A binder for the Roadblock/LAMTOR2 domain-containing protein of Natrinema faced a mixed chemical problem. The site combined strands bearing aromatic side chains with helices and loops rich in acidic groups, so one small protein had to cover greasy surface while accommodating backbone polarity and charge. All structures and effects on binding described here were computational predictions, and none was measured.

The target sequence, possibly one domain of the protein: MGTIENTSTFAEFDADAVLEKLREIAGGQILTVAEYDAETYNIMYMDDQMGHQLGDAVDIEELADRIHSDYRLDFTEKEMYEDVYSELGEVRAFAVFFEGNTIFRFVGETTGLYVSLTMDAPFNAVIEAVSDIIEDA

The starting minibinder, of 82 residues: SELLEKARRNAKELRELIERIDRGEKVKIKKIEPVVGRAGGKNYAIIVPIVGLSNVDQEILRRQLKDLLELVEELIEFLESR

Modelled complex:
């Protein structure tokens, strides 16, 4: 399976500009970029090696559906943290570290951006650069 | 505040993990409390627990833990200055 590349279709922010910035900062460390909301997702980029390791297209779609079923709840979790920790202000991102990769979810009001990078990607630079682009929207 | 106390707990745990790596221990992280932080003069980022980092290069892990600690320390500084 080759590289997946699709343009943004529904994000509230300029997800195409985010992907371009990520290529500048992280280059070959980008594994997957997808826009999502509570109902659906659109895989904007998936690295060729990632697709090959995951198997055929059916397995990829099943994995993506399972991942989305967890992250579609991010918008509720964002509101919860903003209520519980009022001093925090707007929550803009969630992140998790797995063996082999780091996953960011940049969360707006109703749409978000899922970004998976290799473990040694420049964590703080990614957060700052992506947040700057999302905030300009 | 609850956020300041949470940020302080986050920082303490992250420092302890880094110190273990610096002592030469192979650190394996199964779960930590969610981390909160601040970067670029803005409040961010609720960082969900690290899971399954049992075979990660320790130098890479140390750098990531230090990056997280910087986000937390920026938040603490912000909250203490208010």
């Amino acid at each position: 399976m080759g590289t997946i590349e699709n343009t943004s279709t529904f994000a509230e922010f300029d997800a195409d500009a985010v992907l371009e910035k990520l290529r500048e900062i992280a280059g070959g460390q980008i594994l997957t970029v997808a826009e999502y909301d509570a109902e659906t997702y659109n895989i904007m980029y998936m690295d060729d090696q990632m697709g090959h390791q995951l198997g055929d297209a059916v397995d990829i779609e099943e994995l993506a559906d399972r991942i989305h079923s967890d992250y579609r709840l991010d918008f509720t979790e964002k509101e919860m943290y903003e209520d519980v920790y009022s001093e925090l202000g707007e929550v803009r991102a969630f992140a998790v570290f797995f063996e082999g990769n780091t996953i960011f979810r940049f969360v707006g009001e109703t749409t978000g951006l899922y970004v998976s990078l290799t473990m040694d990607a420049p964590f703080n630079a990614v957060i700052e650069a992506v947040s700057d682009i999302i905030e300009d929207a | 505040s609850e956020l300041l106390e949470k940020a302080r707990r986050n920082a303490k745990e992250l420092r302890e993990l880094i110190e273990r790596i610096d002592r030469g221990e192979k650190v394996k992280i199964k779960k930590i409390e969610p981390v909160v932080g601040r970067a670029g003069g803005k409040n961010y980022a609720i960082i969900v627990p690290i899971v399954g980092l049992s075979n990660v290069d320790q130098e890479i892990l140390r750098r990531q833990l230090k990056d997280l600690l910087e986000l937390v320390e920026e938040l603490i500084e912000f909250l203490e200055s208010r």

Each variant was compared with its parent sequence, the best design up to that point. Binder residues discussed here are numbered below 80, and target residues above 80.

## Positions 42, 50 and 51

The first variant had arginine in place of Lys42, phenylalanine in place of Ile50 and proline in place of Val51. The lysine had formed a salt bridge with target Glu135, while the other two lay loosely near Phe97. Under these mutations, predicted affinity fell sharply. No reliable complex emerged, so the loss could not be traced to any one residue.

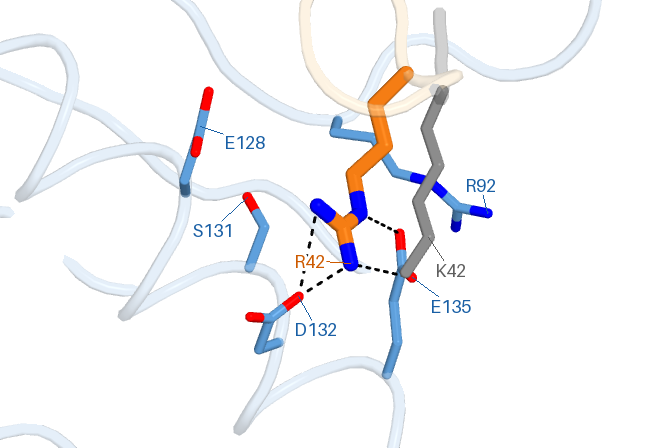
Arginine in place of Lys42 near target Ser131, Asp132 and Glu135, with the old side chain gray, the new one orange and target residues blue. Here and below, any dashes link polar atoms that lie close in one sampled model; the text follows the consensus of the predictions, so the two can differ.

## Position 68

Phenylalanine was tried in place of Leu68, a second-helix residue resting against target Phe97 and Phe123. The variant was predicted to bind far less strongly than the parent sequence. Its placement on the target was uncertain, perhaps because a third ring could not fit beside those two.

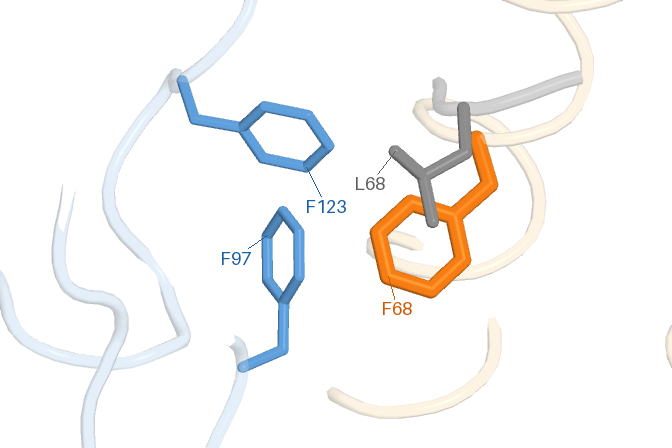
Phenylalanine in place of Leu68, with target Phe97 and Phe123.

## Position 50

Methionine was put in place of Ile50, a loop residue that grazed target Phe97. The computed verdict was a probably neutral change. Methionine made equally little contact, its flexibility apparently adding nothing.

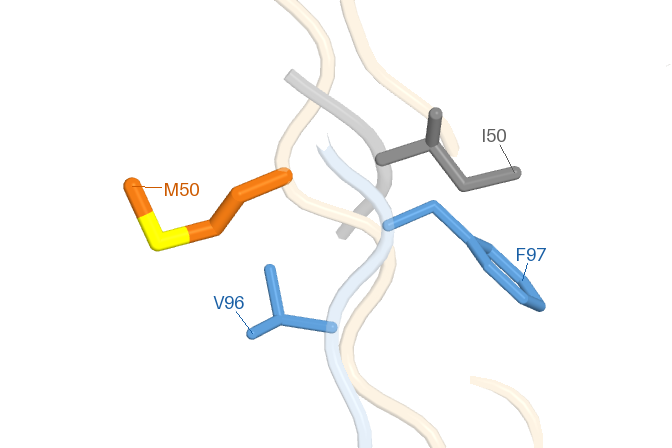
Methionine in place of Ile50, with target Val96 and Phe97.

## Positions 49 and 50

This variant combined histidine in place of Pro49, in the second strand, with phenylalanine in place of Ile50. The old residues had only brushed target Val96 and Phe97, respectively. Predicted affinity rose, and the variant became the parent sequence.

His49 formed backbone hydrogen bonds with target Ala95 and Phe97, and Phe50 settled against Phe97. Proline lacks an amide hydrogen, so replacing it plausibly let the strands pair further, although the two mutations were not separated here.

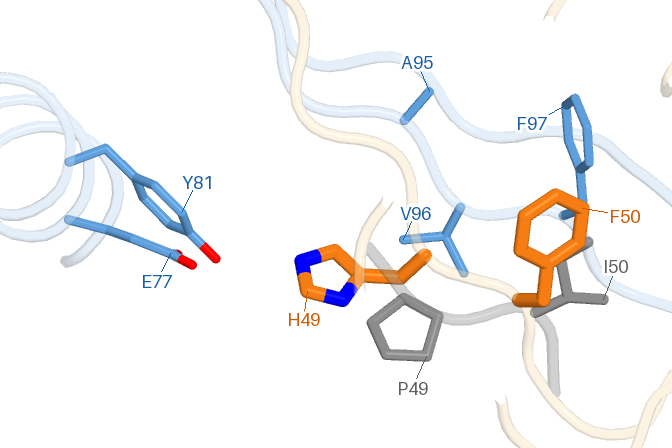
Histidine in place of Pro49 and phenylalanine in place of Ile50, with target Tyr81, Ala95, Val96 and Phe97.

## Positions 45 and 55

Valine in place of Ala45 accompanied serine in place of Asn55. The alanine had touched target Leu88 and Val91 while pairing with the backbone at Glu90, Arg92 and Ala93; the asparagine's backbone had bonded to Glu99. Modelled binding was about as strong as the parent's, and neither mutation was kept. Most contacts persisted, though the bond to Glu90 disappeared.

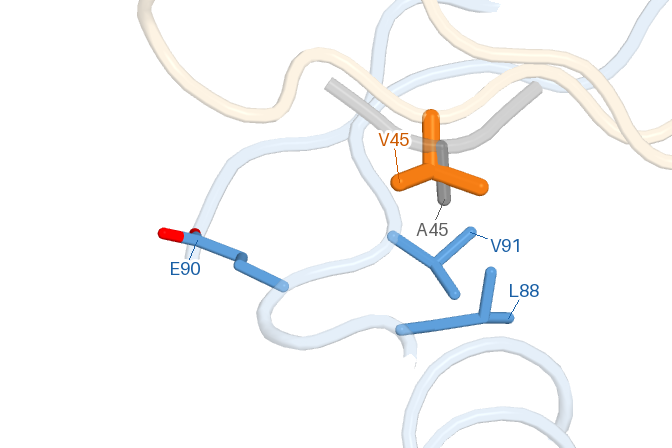
Valine in place of Ala45, with target Leu88, Glu90 and Val91.

## Position 51

Proline was introduced in place of Val51, which now lay against target Val96 and Phe98 and made a backbone hydrogen bond with Phe97. The prediction was a better binder, and the mutation was carried forward.

Proline gave up that bond but contacted all three residues, and its ring may have stiffened the loop in a suitable shape. Its presence in the unsuccessful first variant suggested that the surrounding sequence mattered.

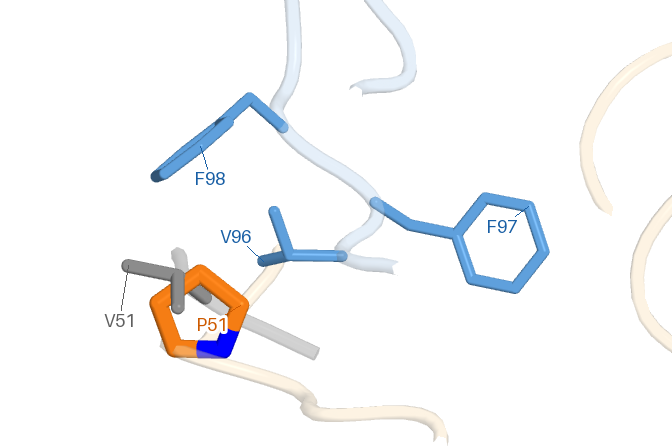
Proline in place of Val51, with target Val96, Phe97 and Phe98.

## Positions 39, 52 and 53

Three loop mutations came together: methionine in place of Ala39, lysine in place of Gly52 and phenylalanine in place of Leu53. The first two residues had skimmed target Ile127 and Glu99, respectively, while the leucine covered Phe97, Phe98 and Glu99. Predicted affinity moved downward, and the parent was retained.

Met39 reached target Asn124, Ile127 and Glu128, Phe53 kept the leucine's partners, and Lys52 formed no salt bridge. These contacts did not explain the decline.

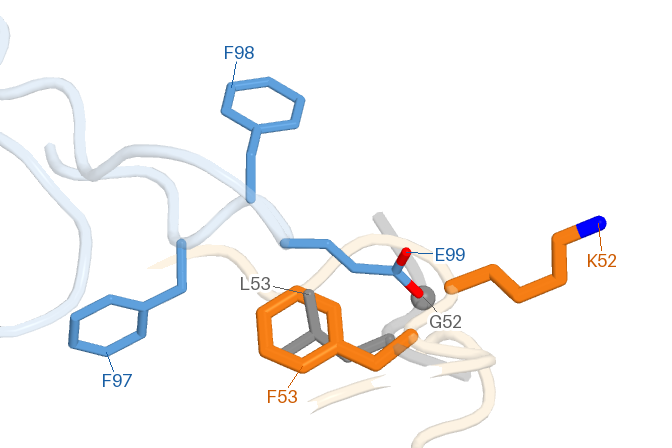
Phenylalanine in place of Leu53 and lysine in place of Gly52, with target Phe97, Phe98 and Glu99.

## Position 68 with valine

Valine was tested in place of Leu68, which by now made only glancing contact with target Phe97. The variant was predicted to bind more strongly and became the parent sequence. Valine sat against Phe97 despite being shorter. Together with the phenylalanine result, this suggested a cramped space where a compact side chain let the helix settle.

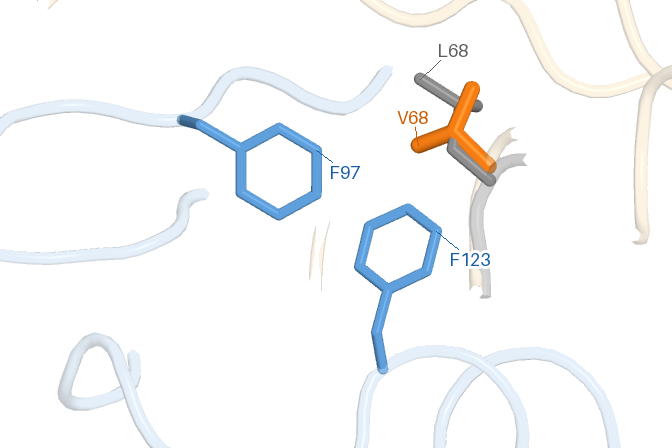
Valine in place of Leu68, with target Phe97 and Phe123.

## Positions 36, 40 and 71

The mutations were isoleucine in place of Val36, proline in place of Gly40 and alanine in place of Leu71. The valine had contacted target Leu88, the glycine had been near Glu128, and the leucine had leaned on Phe123. The computation indicated a better binder, and all three were kept.

From the first strand, Ile36 reached target Tyr81 and Tyr85 as well as Leu88. Pro40 made little contact and Ala71 none that lasted, but binder Ile46 now met Phe123. Hydrophobic packing may have improved overall, though no single mutation could be credited.

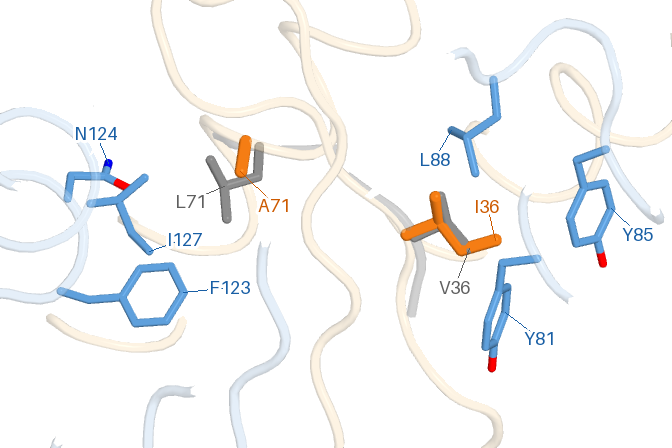
Isoleucine in place of Val36 and alanine in place of Leu71, with target Tyr81, Tyr85, Leu88 and Phe123.

## Position 67

Valine was put in place of Asp67, a helical residue that touched target Phe123 and hydrogen-bonded to Asn124. Predicted affinity barely moved, and the aspartate stayed. Valine retained only the Phe123 contact, suggesting that the lost bonds contributed little net benefit, as is common where water competes.

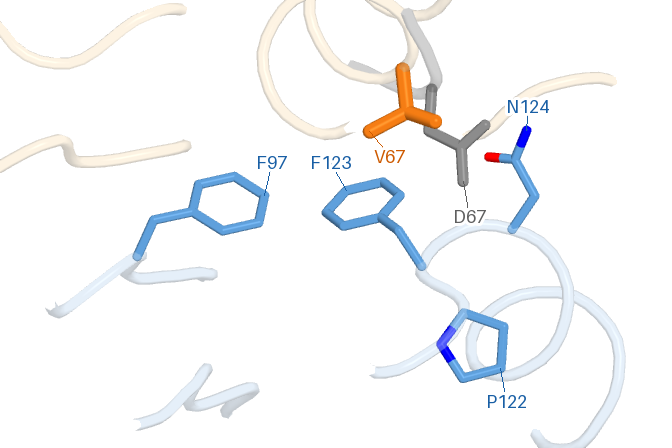
Valine in place of Asp67, with target Phe123 and Asn124.

## Position 50 with leucine

Leucine was tried in place of Phe50, which rested on target Phe97. The variant was expected to bind about as strongly as the parent, which was retained. Leucine made the same contact, so an aromatic ring seemed unnecessary. This also pointed to His49 as the likelier source of the earlier joint gain.

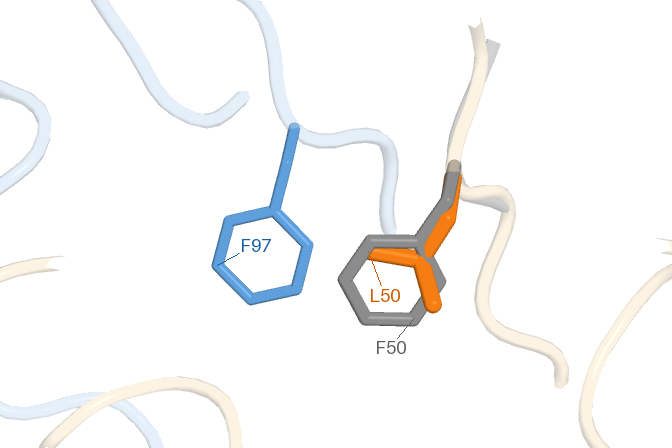
Leucine in place of Phe50, with target Phe97.

## Position 75

Alanine was introduced in place of Leu75, a second-helix residue in contact with target Leu88. The prediction was a worse binder, and the leucine was kept. Alanine lost that contact, while binder Ile36 parted from Tyr81 and Ile46 from Phe123. Although binder Phe78 now met Leu88, the truncation probably loosened the hydrophobic cluster.

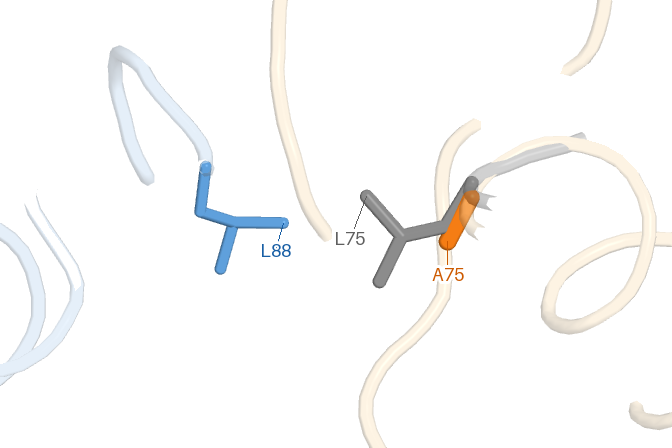
Alanine in place of Leu75, with target Leu88.

## Position 3

Phenylalanine was tested in place of Leu3, which lay in the first helix against target Tyr85, Glu87 and Leu88. Predicted affinity fell, and the mutation was dropped. The ring kept all three partners, but binder Ser1 and Leu79 lost their contacts with Glu87, suggesting that its bulk displaced neighbouring groups.

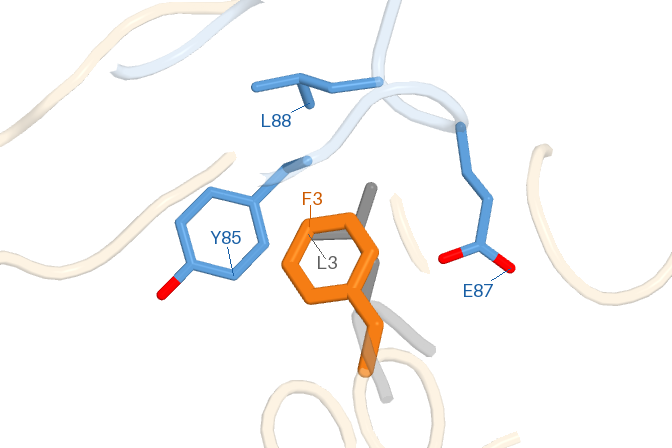
Phenylalanine in place of Leu3, with target Tyr85, Glu87 and Leu88.

## Position 3 with histidine

The next variant put histidine in place of Leu3, against the same three target residues. It was predicted to bind far less strongly and was set aside. Histidine kept Tyr85 and Glu87 but lost Leu88. Its polar ring was probably a poor match for this largely greasy patch.

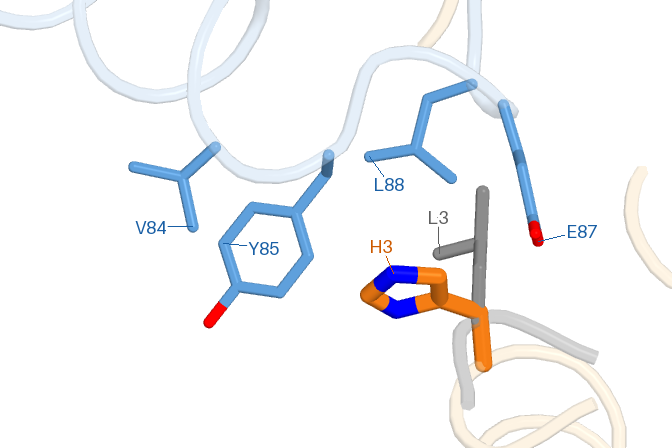
Histidine in place of Leu3, with target Tyr85, Glu87 and Leu88.

## Positions 3 and 48

Phenylalanine in place of Leu3 returned, alongside threonine in place of Val48, a strand residue lying on target Phe97. The computed result was a much worse binder, leaving the parent unchanged.

Phe3 touched only Tyr85 and Leu88, while Thr48 still met Phe97. Since phenylalanine alone had cost less, threonine apparently added to the penalty. It resembles valine in shape, but would bring a hydroxyl into hydrophobic surroundings.

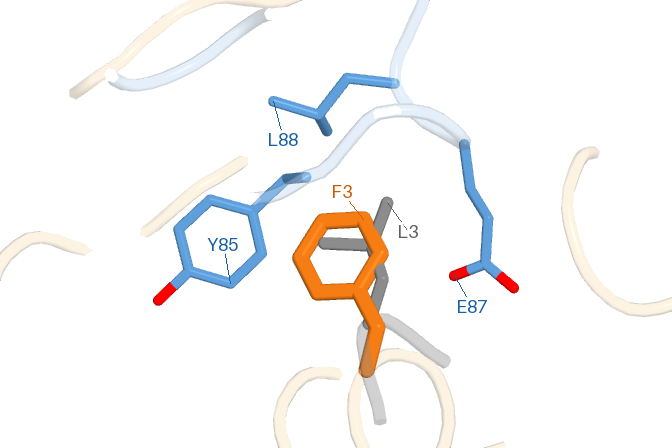
Phenylalanine in place of Leu3, with target Tyr85, Glu87 and Leu88.

## Position 53

Tryptophan was tried in place of Leu53, the loop residue spanning target Phe97, Phe98 and Glu99. Predicted affinity declined, so leucine remained. Tryptophan preserved those contacts and added a hydrogen bond to the Phe97 backbone, but binder Val56 lost Glu99. The large ring may have distorted the loop, consistent with the earlier variant containing Phe53.

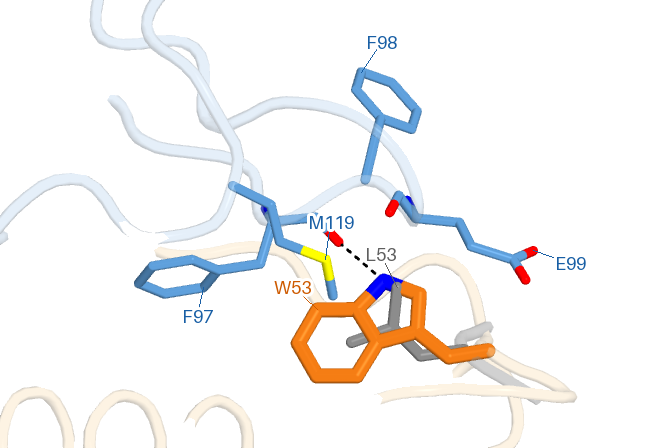
Tryptophan in place of Leu53, with target Phe97, Phe98 and Glu99.

## Position 3 with isoleucine

Isoleucine was put in place of Leu3, beside target Tyr85, Glu87 and Leu88. Modelled binding roughly matched the parent's, and the mutation was not adopted. Like histidine, isoleucine lost Leu88, so aliphatic character and modest size seemed to matter more than that particular contact.

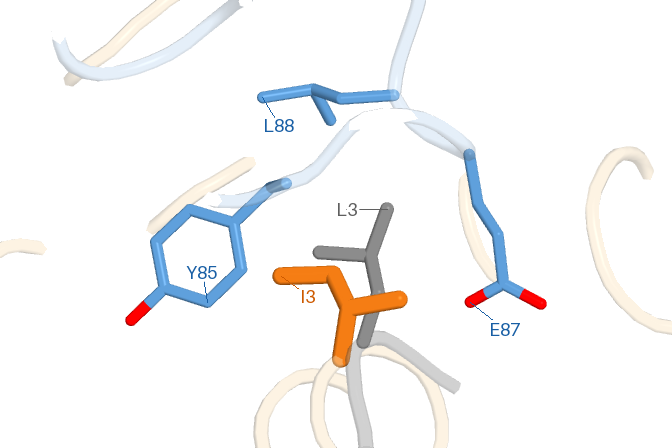
Isoleucine in place of Leu3, with target Tyr85, Glu87 and Leu88.

## Positions 45, 52 and 56

This variant had tryptophan in place of Ala45, arginine in place of Gly52 and histidine in place of Val56. The alanine had touched target Leu88 and Val91, the glycine had grazed Glu99, and the valine had contacted Glu99 and Met119. The prediction was a worse binder, and none was kept.

Trp45 lay along target Leu88, Gly89 and Glu90 but left Val91, Arg52 found no lasting partner, and His56 kept the valine's contacts. Binder Leu53 lost Phe97 and Ser54 its bond to Glu99. Added bulk may have disturbed the fit, but the cause was not isolated.

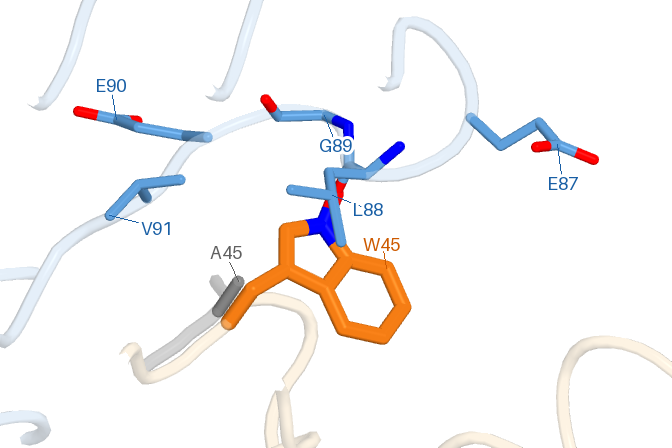
Tryptophan in place of Ala45, with target Leu88, Gly89, Glu90 and Val91.

## Position 42

Arginine alone was tested in place of Lys42, which now touched target Ser131 and Glu135 and formed a salt bridge with Asp132. Predicted affinity moved upward, and the mutation was kept. Arginine bridged both Asp132 and Glu135, probably because its broad guanidinium group could serve two carboxylates.

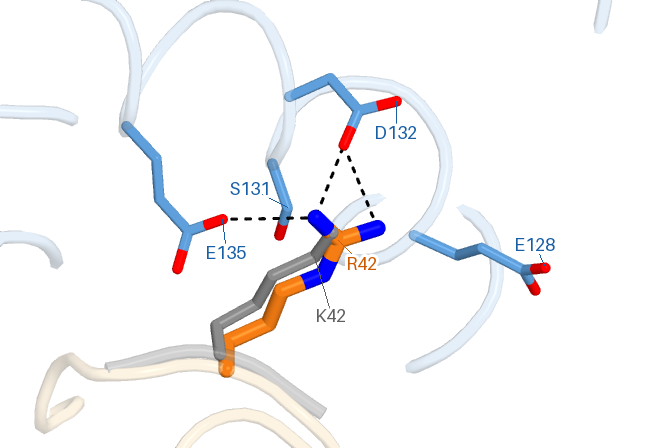
Arginine in place of Lys42, with target Ser131, Asp132 and Glu135.

## What the predictions favored

That last variant was the best overall, with a confidently modelled interface and far better predicted binding than the starting design. It carried Ile36, Pro40, Arg42, His49, Phe50, Pro51, Val68 and Ala71. These included all three mutations of the first variant, which had fared badly while Pro49 was still present.

The final sequence: SELLEKARRNAKELRELIERIDRGEKVKIKKIEPVIGRAPGRNYAIIVHFPGLSNVDQEILRRQLKDVLEAVEELIEFLESR

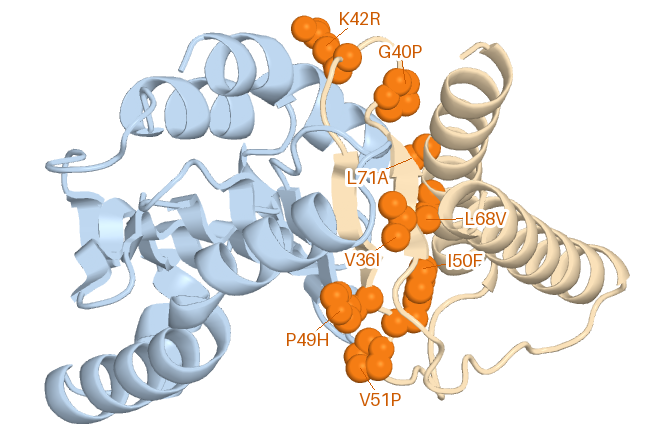
The final complex, with the target pale blue, the binder pale orange and side chains that differ from the start as orange spheres.

The predictions favored a binder strand at positions 45 to 49 paired with the target backbone from Glu90 to Phe97, with a hydrogen-bond donor at 49 and then proline at 51. Around target Phe97 and Phe123, they favored hydrophobic Ile46 and Val48, a compact valine at 68 and leucine at 53, while position 50 accepted several hydrophobic residues. The target patch of Tyr81, Tyr85 and Leu88 suited aliphatic side chains at binder positions 3, 36 and 75, and its acidic Asp132 and Glu135 suited arginine at 42.

The same predictions argued against aromatic bulk at 3, 53 and 68, polar groups at 3 and probably 48, and truncation at 75. Positive charge at 52 never formed a salt bridge with target Glu99. Across the site, close fit appeared to count for more than side-chain size.